Student: The target is KdsC, a 3-deoxy-D-manno-octulosonate 8-phosphate phosphatase. The site is a mostly helical surface with adjoining loops, and the binder is an antibody Fv.

Target sequence: MVLQAFANIKVLFLDVDGVLTDGSVLVTEQGEQLRRFSIKDGYAIQLAMKRGLRIAVISGGKSQGVLQRLRGLGVEDVFLGVGDKLTVMRDIILRYKVALTEVAFMGDDIPDLTCLKQVGLPMCPQDAVEEIKAVAHYVSPKNGGEGCVRDVIEKILKLQKKWYDNDHVKSI

Starting design: VH: QVQLQESGPGLVKPSETLSLTCTVSGGIDYLFYYSWIRQPPGKGLEWIGYIKSNRVSRYNPSLRSRVTISVDTSKNQFSLKLSSVTAADTAVYYCARTPTTSVLKGLLEEIWGQGTMVTVSS VL: DIQMTQSPSSLSASVGDRVTITCQASQDIVFYLNWYQQKPGKAPKLLIYDASNLETGVPSRFSGSGSGTDFTFTISSLQPEDIATYYCQQDFLAPWTFGLGTKVDIK

A model of the two together, with the target as the first chain:
């Protein structure tokens, strides 16, 4: 039943912290804020975009390293330092000309709540806060930064018969 | 047409457990919250809590220590248990089905049961 | 918990009058505010969801507006069948909370 919703998805929105990362930040004495990403998610993101799945990243945090990582995976729609995620998401949906039932969002915490209420397939990682689990139609068995993004991309692409190919996508 | 129907005892003794069942004619699915709401005579509405088909639940903090909401998808039912009742728990109890997102609210209707009066008598 | 302050607690108006009810949330709820009508002995009926959207089958004389913390419900031309108690309710965050209600009578 929820599986049919994955087959309809044309746009996947992702938060960064707590979704692409485990939600932790290593703070250096120089004031750097370092994050850890999953290589398995990187493979899935690259394959998804080659298969025509549109991926957009919306985060309240600012980080040049995050921007460089995501652009290196081929993600063009990266919006960092965002205060009003819903407005940004709606603008992107309008430009893509997709129905809301074709939009998925993976988020983990209260700043994502308004967006999750406004998409056809709200999703969250296993360690999302209770308010987010309450709205999610799919709760990944994987935690943030530990493969939850690959989990949902794999479901989307397999149900669209687009997961397996010889395109030589690299695990980065 | 989906209908919700509350069932259970209308009279409960103090200190005992109030137990109600809501039968959902269209079945239980992942698109909705399945909620219990109560209304003491002559007073306003109080949300008790909800459950989803995957058993994710939230309860009103004022009642949380005494409330259990459960779901049985095979029977198309969800249930309320409220322990250690007092006269203050006398109310009409409603079950309701509410779409989980704004997208679904535009496509699917919210549906309430007719309500069942539960009296806690000492 | 998000408290909903509804005003007035009661009102009396003539058929054809414009009726306005207000609801204030104790914190920002964006637009996740619902309006219900309840007639005696009946379950509440959803009229308006997400502050301004009419539920299917609801007459166009009912409307809602607002965002953030301040919300307004309007009956543009009161009809005899609109005698009821009206509740606002937020569903932004659990616990979902209701206003205390506004009893509307015809004088």
């Amino acid at each position: 039943m929820v599986l049919q919703a994955f087959a309809n998805i044309k746009v996947l929105f992702l938060d960064v912290d707590g979704v692409l990362t485990d939600g932790s930040v290593l703070v250096t004495e120089q004031g750097e804020q370092l994050r850890r990403f999953s290589i398995k998610d990187g493979y899935a993101i690259q394959l998804a975009m080659k298969r025509g799945l549109r991926i957009a990243v919306i985060s309240g945090g600012k980080s040049q390293g995050v921007l460089q990582r995501l652009r290196g995976l081929g993600v063009e729609d990266v919006f960092l330092g965002v205060g009003d995620k819903l407005t940004v998401m709606r603008d992107i949906i309008l430009r893509y000309k997709v129905a809301l039932t074709e939009v998925a969002f993976m988020g983990d915490d209260i700043p994502d709540l308004t967006c999750l209420k406004q998409v056809g397939l709200p999703m969250c990682p296993q360690d999302a806060v209770e308010e987010i689990k309450a709205v999610a139609h799919y709760v990944s068995p994987k935690n943030g930064g530990e493969g939850c993004v690959r989990d949902v991309i794999e479901k989307i692409l397999k149900l669209q018969k687009k997961w397996y190919d010889n395109d030589h996508v690299k695990s980065i | 047409q989906v209908q919700l129907q509350e069932s259970g005892p209308g009279l409960v003794k103090p200190s005992e457990t109030l137990s109600l069942t809501c039968t959902v004619s269209g079945g239980i699915d992942y698109l909705f919250y399945y909620s219990w709401i109560r209304q003491p005579p002559g007073k306003g509405l109080e949300w008790i809590g909800y459950i989803k088909s995957n058993r994710v639940s939230r309860y009103n903090p004022s009642l949380r220590s005494r409330v259990t909401i459960s779901v049985d998808t095979s029977k198309n039912q969800f249930s309320l248990k409220l322990s250690s009742v007092t006269a203050a728990d006398t109310a009409v109890y409603y079950c309701a089905r509410t779409p989980t997102t704004s997208v679904l609210k535009g496509l699917l209707e919210e549906i309430w049961g007719q309500g069942t009066m539960v009296t806690v008598s000492s | 918990d998000i408290q909903m302050t509804q005003s007035p607690s009661s009102l009396s108006a003539s058929v054809g009058d414009r009726v306005t009810i207000t609801c204030q949330a104790s914190q920002d709820i964006v637009f996740y505010l619902n309006w219900y009508q309840q007639k005696p002995g009946k379950a509440p009926k959803l009229l308006i969801y997400d502050a301004s959207n009419l539920e299917t089958g609801v007459p166009s004389r009912f409307s809602g507006s607002g965002s953030g913390t301040d919300f307004t419900f309007t009956i543009s031309s009161l009809q005899p069948e609109d005698i009821a108690t009206y509740y606002c309710q937020q569903d932004f965050l659990a616990p979902w909370t209701f206003g205390l209600g506004t009893k509307v009578d015809i004088k």

How should I read the results?

Tutor: Every structure and binding effect here comes from computed models of the complex, not from measurement. Residues are numbered sequentially along each chain, without an antibody numbering scheme. Each variant is compared with the template, the best design so far.

Student: Light-chain Phe31 rests against target Leu86 and Gln118. Does binding rise after F31W?

Tutor: No, predicted binding falls sharply. Tryptophan keeps the Leu86 contact but loses Gln118, and light-chain Tyr32 loses its hydrogen bond to the backbone of target Thr114. The larger ring probably fits poorly and disturbs its neighbor.

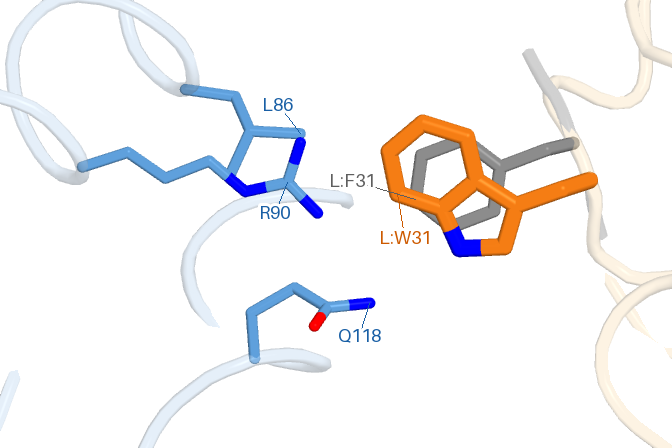
Light-chain F31W, with the old side chain gray, the new one orange, and target Leu86, Arg90 and Gln118 blue. Throughout, dashed lines are the polar contacts of just the one model drawn; the text follows the consensus of the predictions, so the two can differ.

Student: Heavy-chain Tyr30 lies against target Met1, Val2 and His137. Is Y30L likely to make the binder stickier?

Tutor: No, it is predicted to be far less sticky. The model gives no reliable pose, so the new contacts are unknown. Leucine may be unable to span the patch that the flat ring covers.

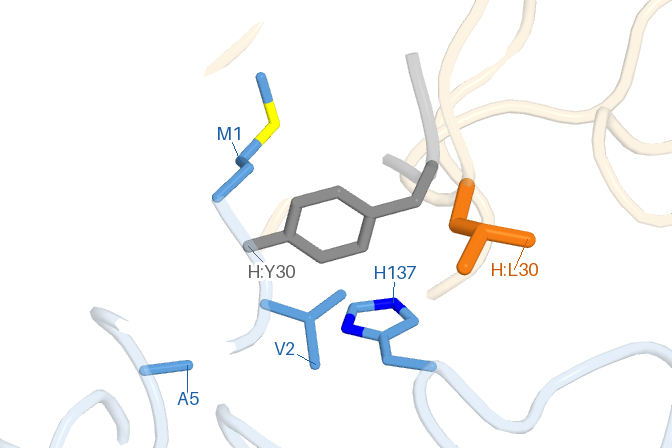
Heavy-chain Y30L with target Met1, Val2, Ala5 and His137.

Student: Heavy-chain Leu31 only grazes target His137. Is the binder worse than the template after L31Y?

Tutor: Yes, it is expected to bind far worse, and its placement becomes uncertain. So faint an original contact doesn't explain the loss, though there may be too little room for a ring.

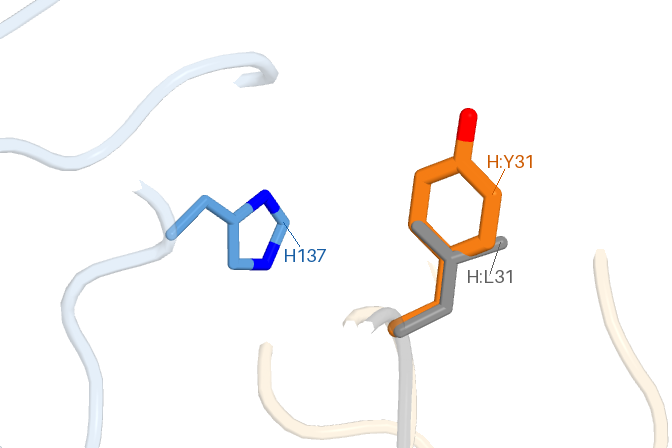
Heavy-chain L31Y with target His137.

Student: Heavy-chain Tyr33 touches target Ala134 and hydrogen-bonds to its backbone. Does binding rise with Y33F?

Tutor: No, computed binding falls steeply, and no dependable pose emerges. Phenylalanine lacks only the hydroxyl, which suggests that the hydrogen bond matters.

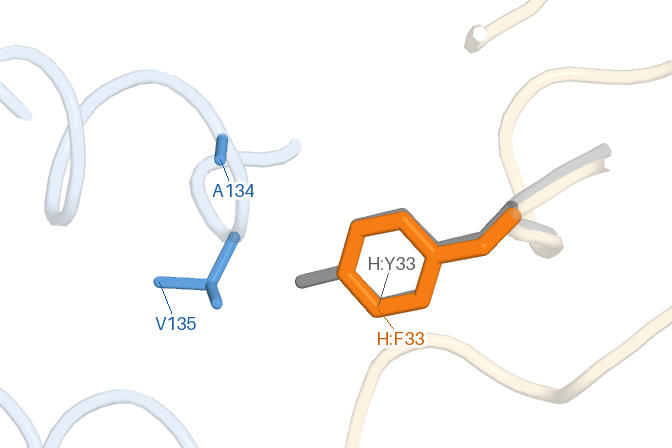
Heavy-chain Y33F with target Ala134 and Val135.

Student: Light-chain Leu93 contacts target Leu113 and Glu131. Is the replacement L93I likely to make the binder stickier?

Tutor: No, the prediction is about unchanged, so leucine stays. Isoleucine keeps Leu113 but loses Glu131. Meanwhile, target Thr114 gains a hydrogen bond from light-chain Tyr32 and loses its contact with light-chain Phe92. These small shifts may cancel, with either hydrophobic side chain serving equally well.

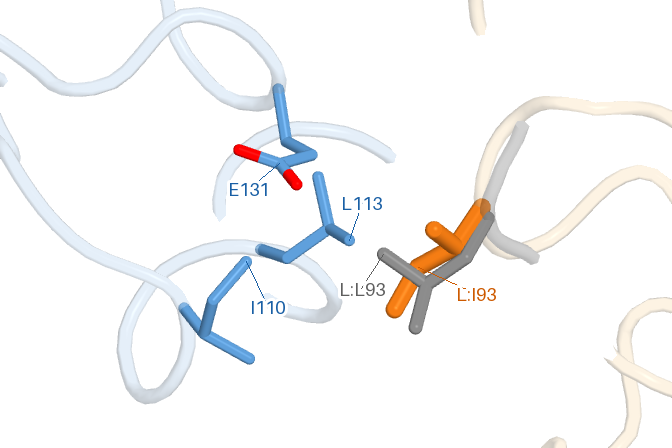
Light-chain L93I with target Ile110, Leu113 and Glu131.

Student: Light-chain Asp91 hydrogen-bonds through its own backbone to target Lys117. Does D91V make a worse binder than the template?

Tutor: Yes, modelled binding is worse. The backbone bond survives, so the contacts don't account for the drop. Aspartate might help shape the loop, or offer a favorable negative charge near the lysine.

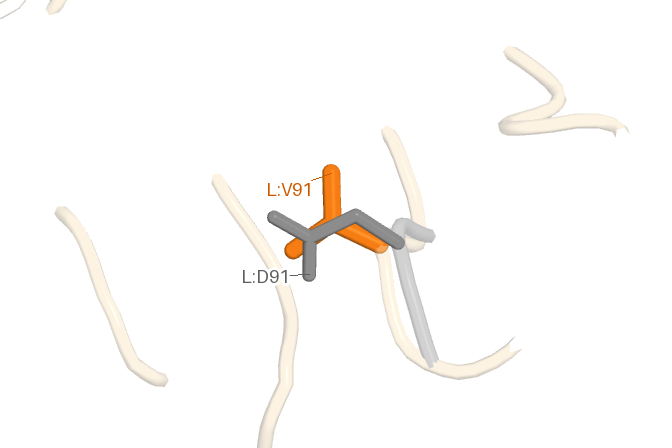
Light-chain D91V, with no target residue close enough to be drawn.

Student: Back at heavy-chain Tyr33, with its packing and hydrogen bond at target Ala134, does binding rise after Y33M?

Tutor: No, it is predicted to fall a long way. Methionine still touches Ala134 but makes no hydrogen bond to its backbone. A new salt bridge between heavy-chain Arg58 and target Glu131 doesn't make up the difference. Packing alone seems insufficient here.

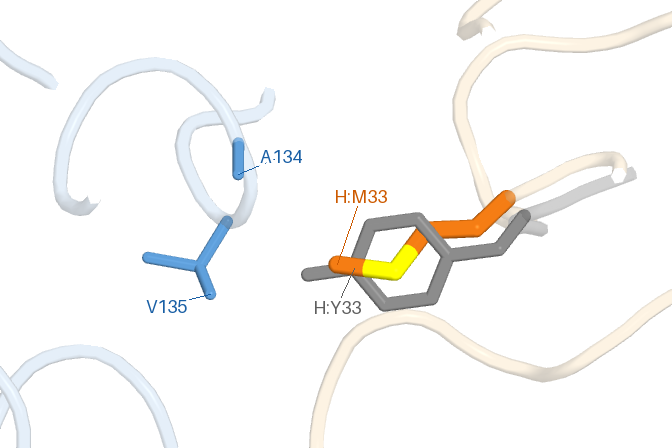
Heavy-chain Y33M with target Ala134 and Val135.

Student: Light-chain Tyr32 sits against target Thr114 and Lys117, and hydrogen-bonds to Gln118 and the Thr114 backbone. Is Y32F likely to make the binder stickier?

Tutor: Yes, it is predicted to be stickier, and this variant becomes the template. The ring still meets Thr114 and Lys117, although both hydrogen bonds go, as does the contact between light-chain Phe92 and target Thr114. Those losses don't explain a gain. Burying a hydroxyl means stripping water from it, and perhaps these bonds don't repay that cost.

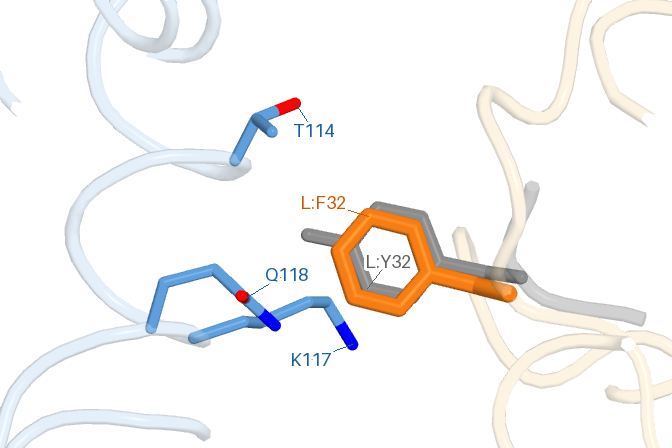
Light-chain Y32F with target Thr114, Lys117 and Gln118.

Student: In this template, heavy-chain Leu31 still just brushes target His137. Is the binder worse if L31Y is made here?

Tutor: Yes, computed binding is again far worse. Tyrosine finds no consistent contact with the target. Its bulk may disturb the loop carrying heavy-chain Tyr30 while adding nothing in return.

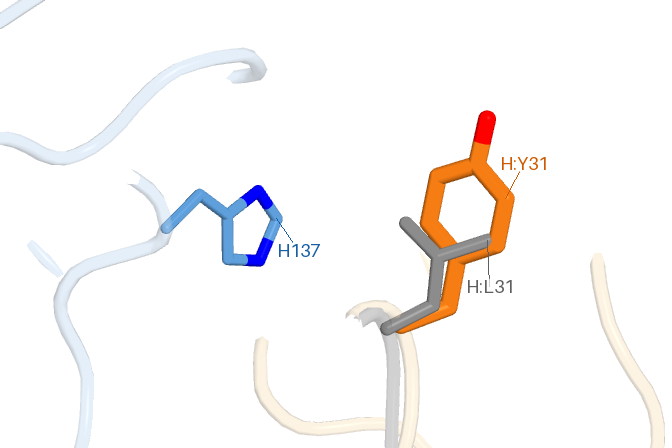
Heavy-chain L31Y beside target His137.

Student: Light-chain Leu93 now leans on target Leu113. Does binding rise after L93N?

Tutor: No, predicted binding drops heavily. Asparagine makes only glancing contact with target Leu113 and Glu131. Since isoleucine is tolerated, this spot probably needs a hydrophobic surface that a small polar amide cannot supply.

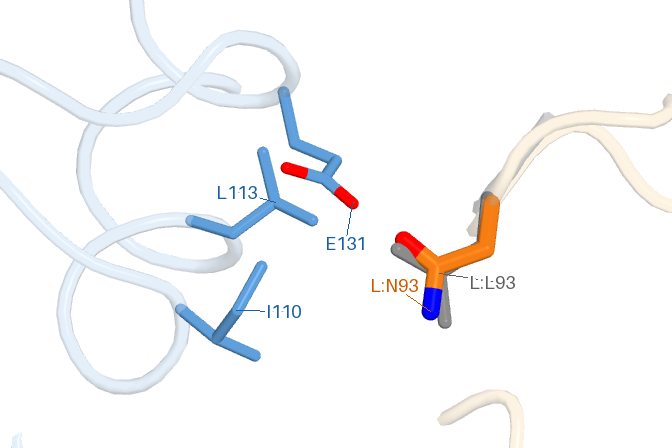
Light-chain L93N with target Ile110, Leu113 and Glu131.

Student: Heavy-chain Tyr33 still touches target Ala134 and bonds to its backbone. Is Y33H likely to make the binder stickier?

Tutor: No, binding is expected to stay about level, so tyrosine remains. Histidine gives up the packing but keeps the hydrogen bond. Its ring can donate such a bond, whereas the phenylalanine and methionine side chains cannot, so that is probably this position's main job.

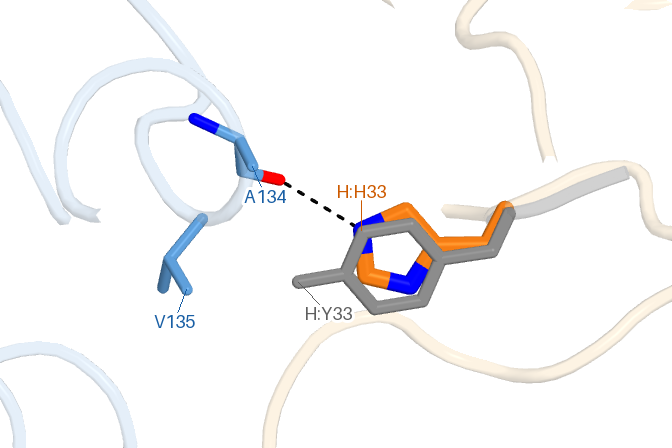
Heavy-chain Y33H with target Ala134 and Val135.

Student: Light-chain Phe32 presses against target Thr114 and Lys117. Is the binder worse than the template after F32L?

Tutor: Yes, it is modelled to bind worse. Leucine retains Lys117 but loses Thr114. Being hydrophobic is apparently not enough, and the broad ring may be needed to cover both residues.

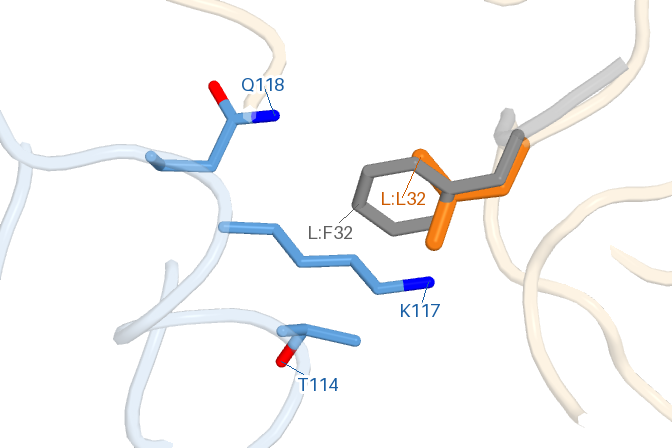
Light-chain F32L with target Thr114, Lys117 and Gln118.

Student: Heavy-chain Val56 contacts target Ala134. Does binding rise with the replacement V56F?

Tutor: Yes, predicted binding rises, and this variant becomes the template. Phenylalanine keeps Ala134 and also reaches target Glu130 and Lys133. Although charged at their tips, those side chains have hydrocarbon stems, which probably give the ring more surface to lie against.

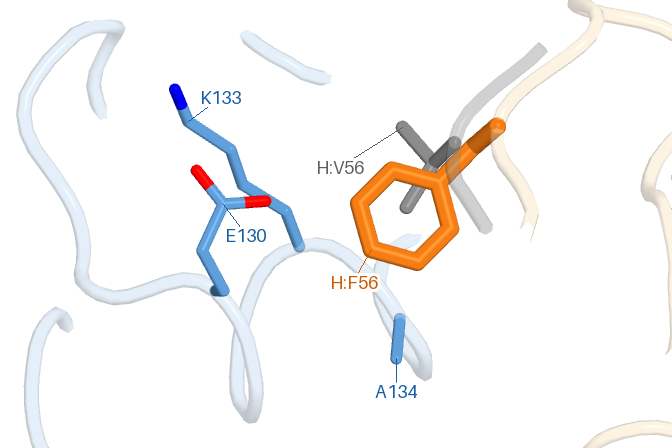
Heavy-chain V56F with target Glu130, Lys133 and Ala134.

Student: Heavy-chain Thr101 nestles against target Lys117. Is T101D likely to make the binder stickier?

Tutor: No, it is predicted to be much less sticky, so threonine stays. There is no trustworthy pose from which to read contacts. A nearby lysine doesn't guarantee a salt bridge, and aspartate may instead be left partly buried with its charge unpaired.

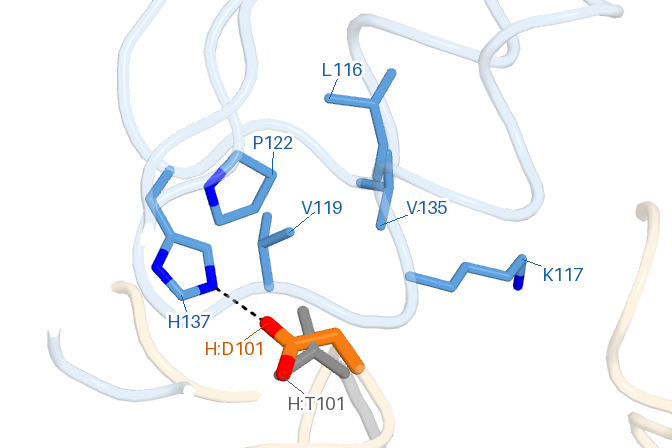
Heavy-chain T101D with target Leu116, Lys117, Val119, Pro122, Val135 and His137.

Student: Which design is best overall?

Tutor: The one carrying light-chain Y32F and heavy-chain V56F. It is predicted to bind far better than the starting design, and its interface is modelled with confidence.

Final design: VH: QVQLQESGPGLVKPSETLSLTCTVSGGIDYLFYYSWIRQPPGKGLEWIGYIKSNRFSRYNPSLRSRVTISVDTSKNQFSLKLSSVTAADTAVYYCARTPTTSVLKGLLEEIWGQGTMVTVSS VL: DIQMTQSPSSLSASVGDRVTITCQASQDIVFFLNWYQQKPGKAPKLLIYDASNLETGVPSRFSGSGSGTDFTFTISSLQPEDIATYYCQQDFLAPWTFGLGTKVDIK

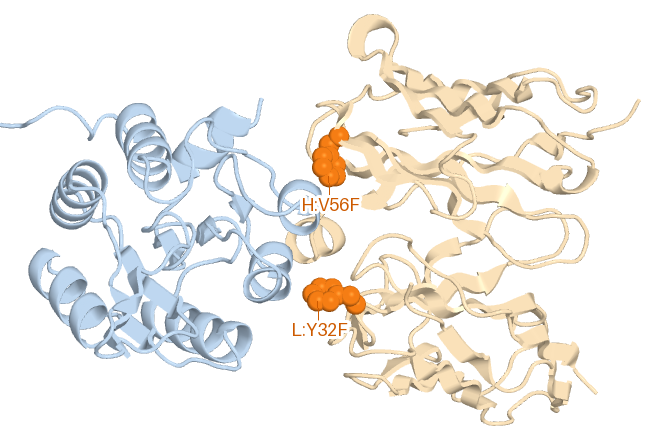
The whole final complex, with the target pale blue, the binder pale orange, and the side chains that differ from the start as orange spheres.

Student: So what does this target want from a binder?

Tutor: The predictions favor aromatic packing combined with hydrogen bonds to the target's backbone. On the light chain, they favor Phe31 against target Leu86 and Gln118, Phe32 across Thr114 and Lys117, and leucine or isoleucine at position 93. Light-chain Asp91 and Phe92 both bond to target Lys117 through their backbones, and Phe92 also covers target Leu113.

On the heavy chain, they favor Tyr30 over target Met1, Val2 and His137, and Phe56 over target Glu130, Lys133 and Ala134. Position 33 appears to need a donor, tyrosine or histidine, for the Ala134 backbone, while small, neutral Thr101 suits the space beside target Lys117.

Other heavy-chain contacts are part of the modelled interface, though no variant tests them. Lys52 bonds to the backbone of target Lys133, Ala134 and Ala136, and Arg58 forms a salt bridge with target Glu130. Thr100 bonds to target His137, Ser102 bonds to target Lys117 and Gln118, and Val103 meets target Leu100, Gln118 and Val119.

Student: And what should a designer avoid?

Tutor: The predictions argue against extra bulk at position 31 of either chain, and against trading the ring for leucine at heavy-chain 30 or light-chain 32. They also disfavor losing the donor at heavy-chain 33, or placing aspartate at heavy-chain 101, valine at light-chain 91 or asparagine at light-chain 93. Judge each hydroxyl by its setting: the same tyrosine-to-phenylalanine replacement improves predicted binding at light-chain 32 and greatly weakens it at heavy-chain 33.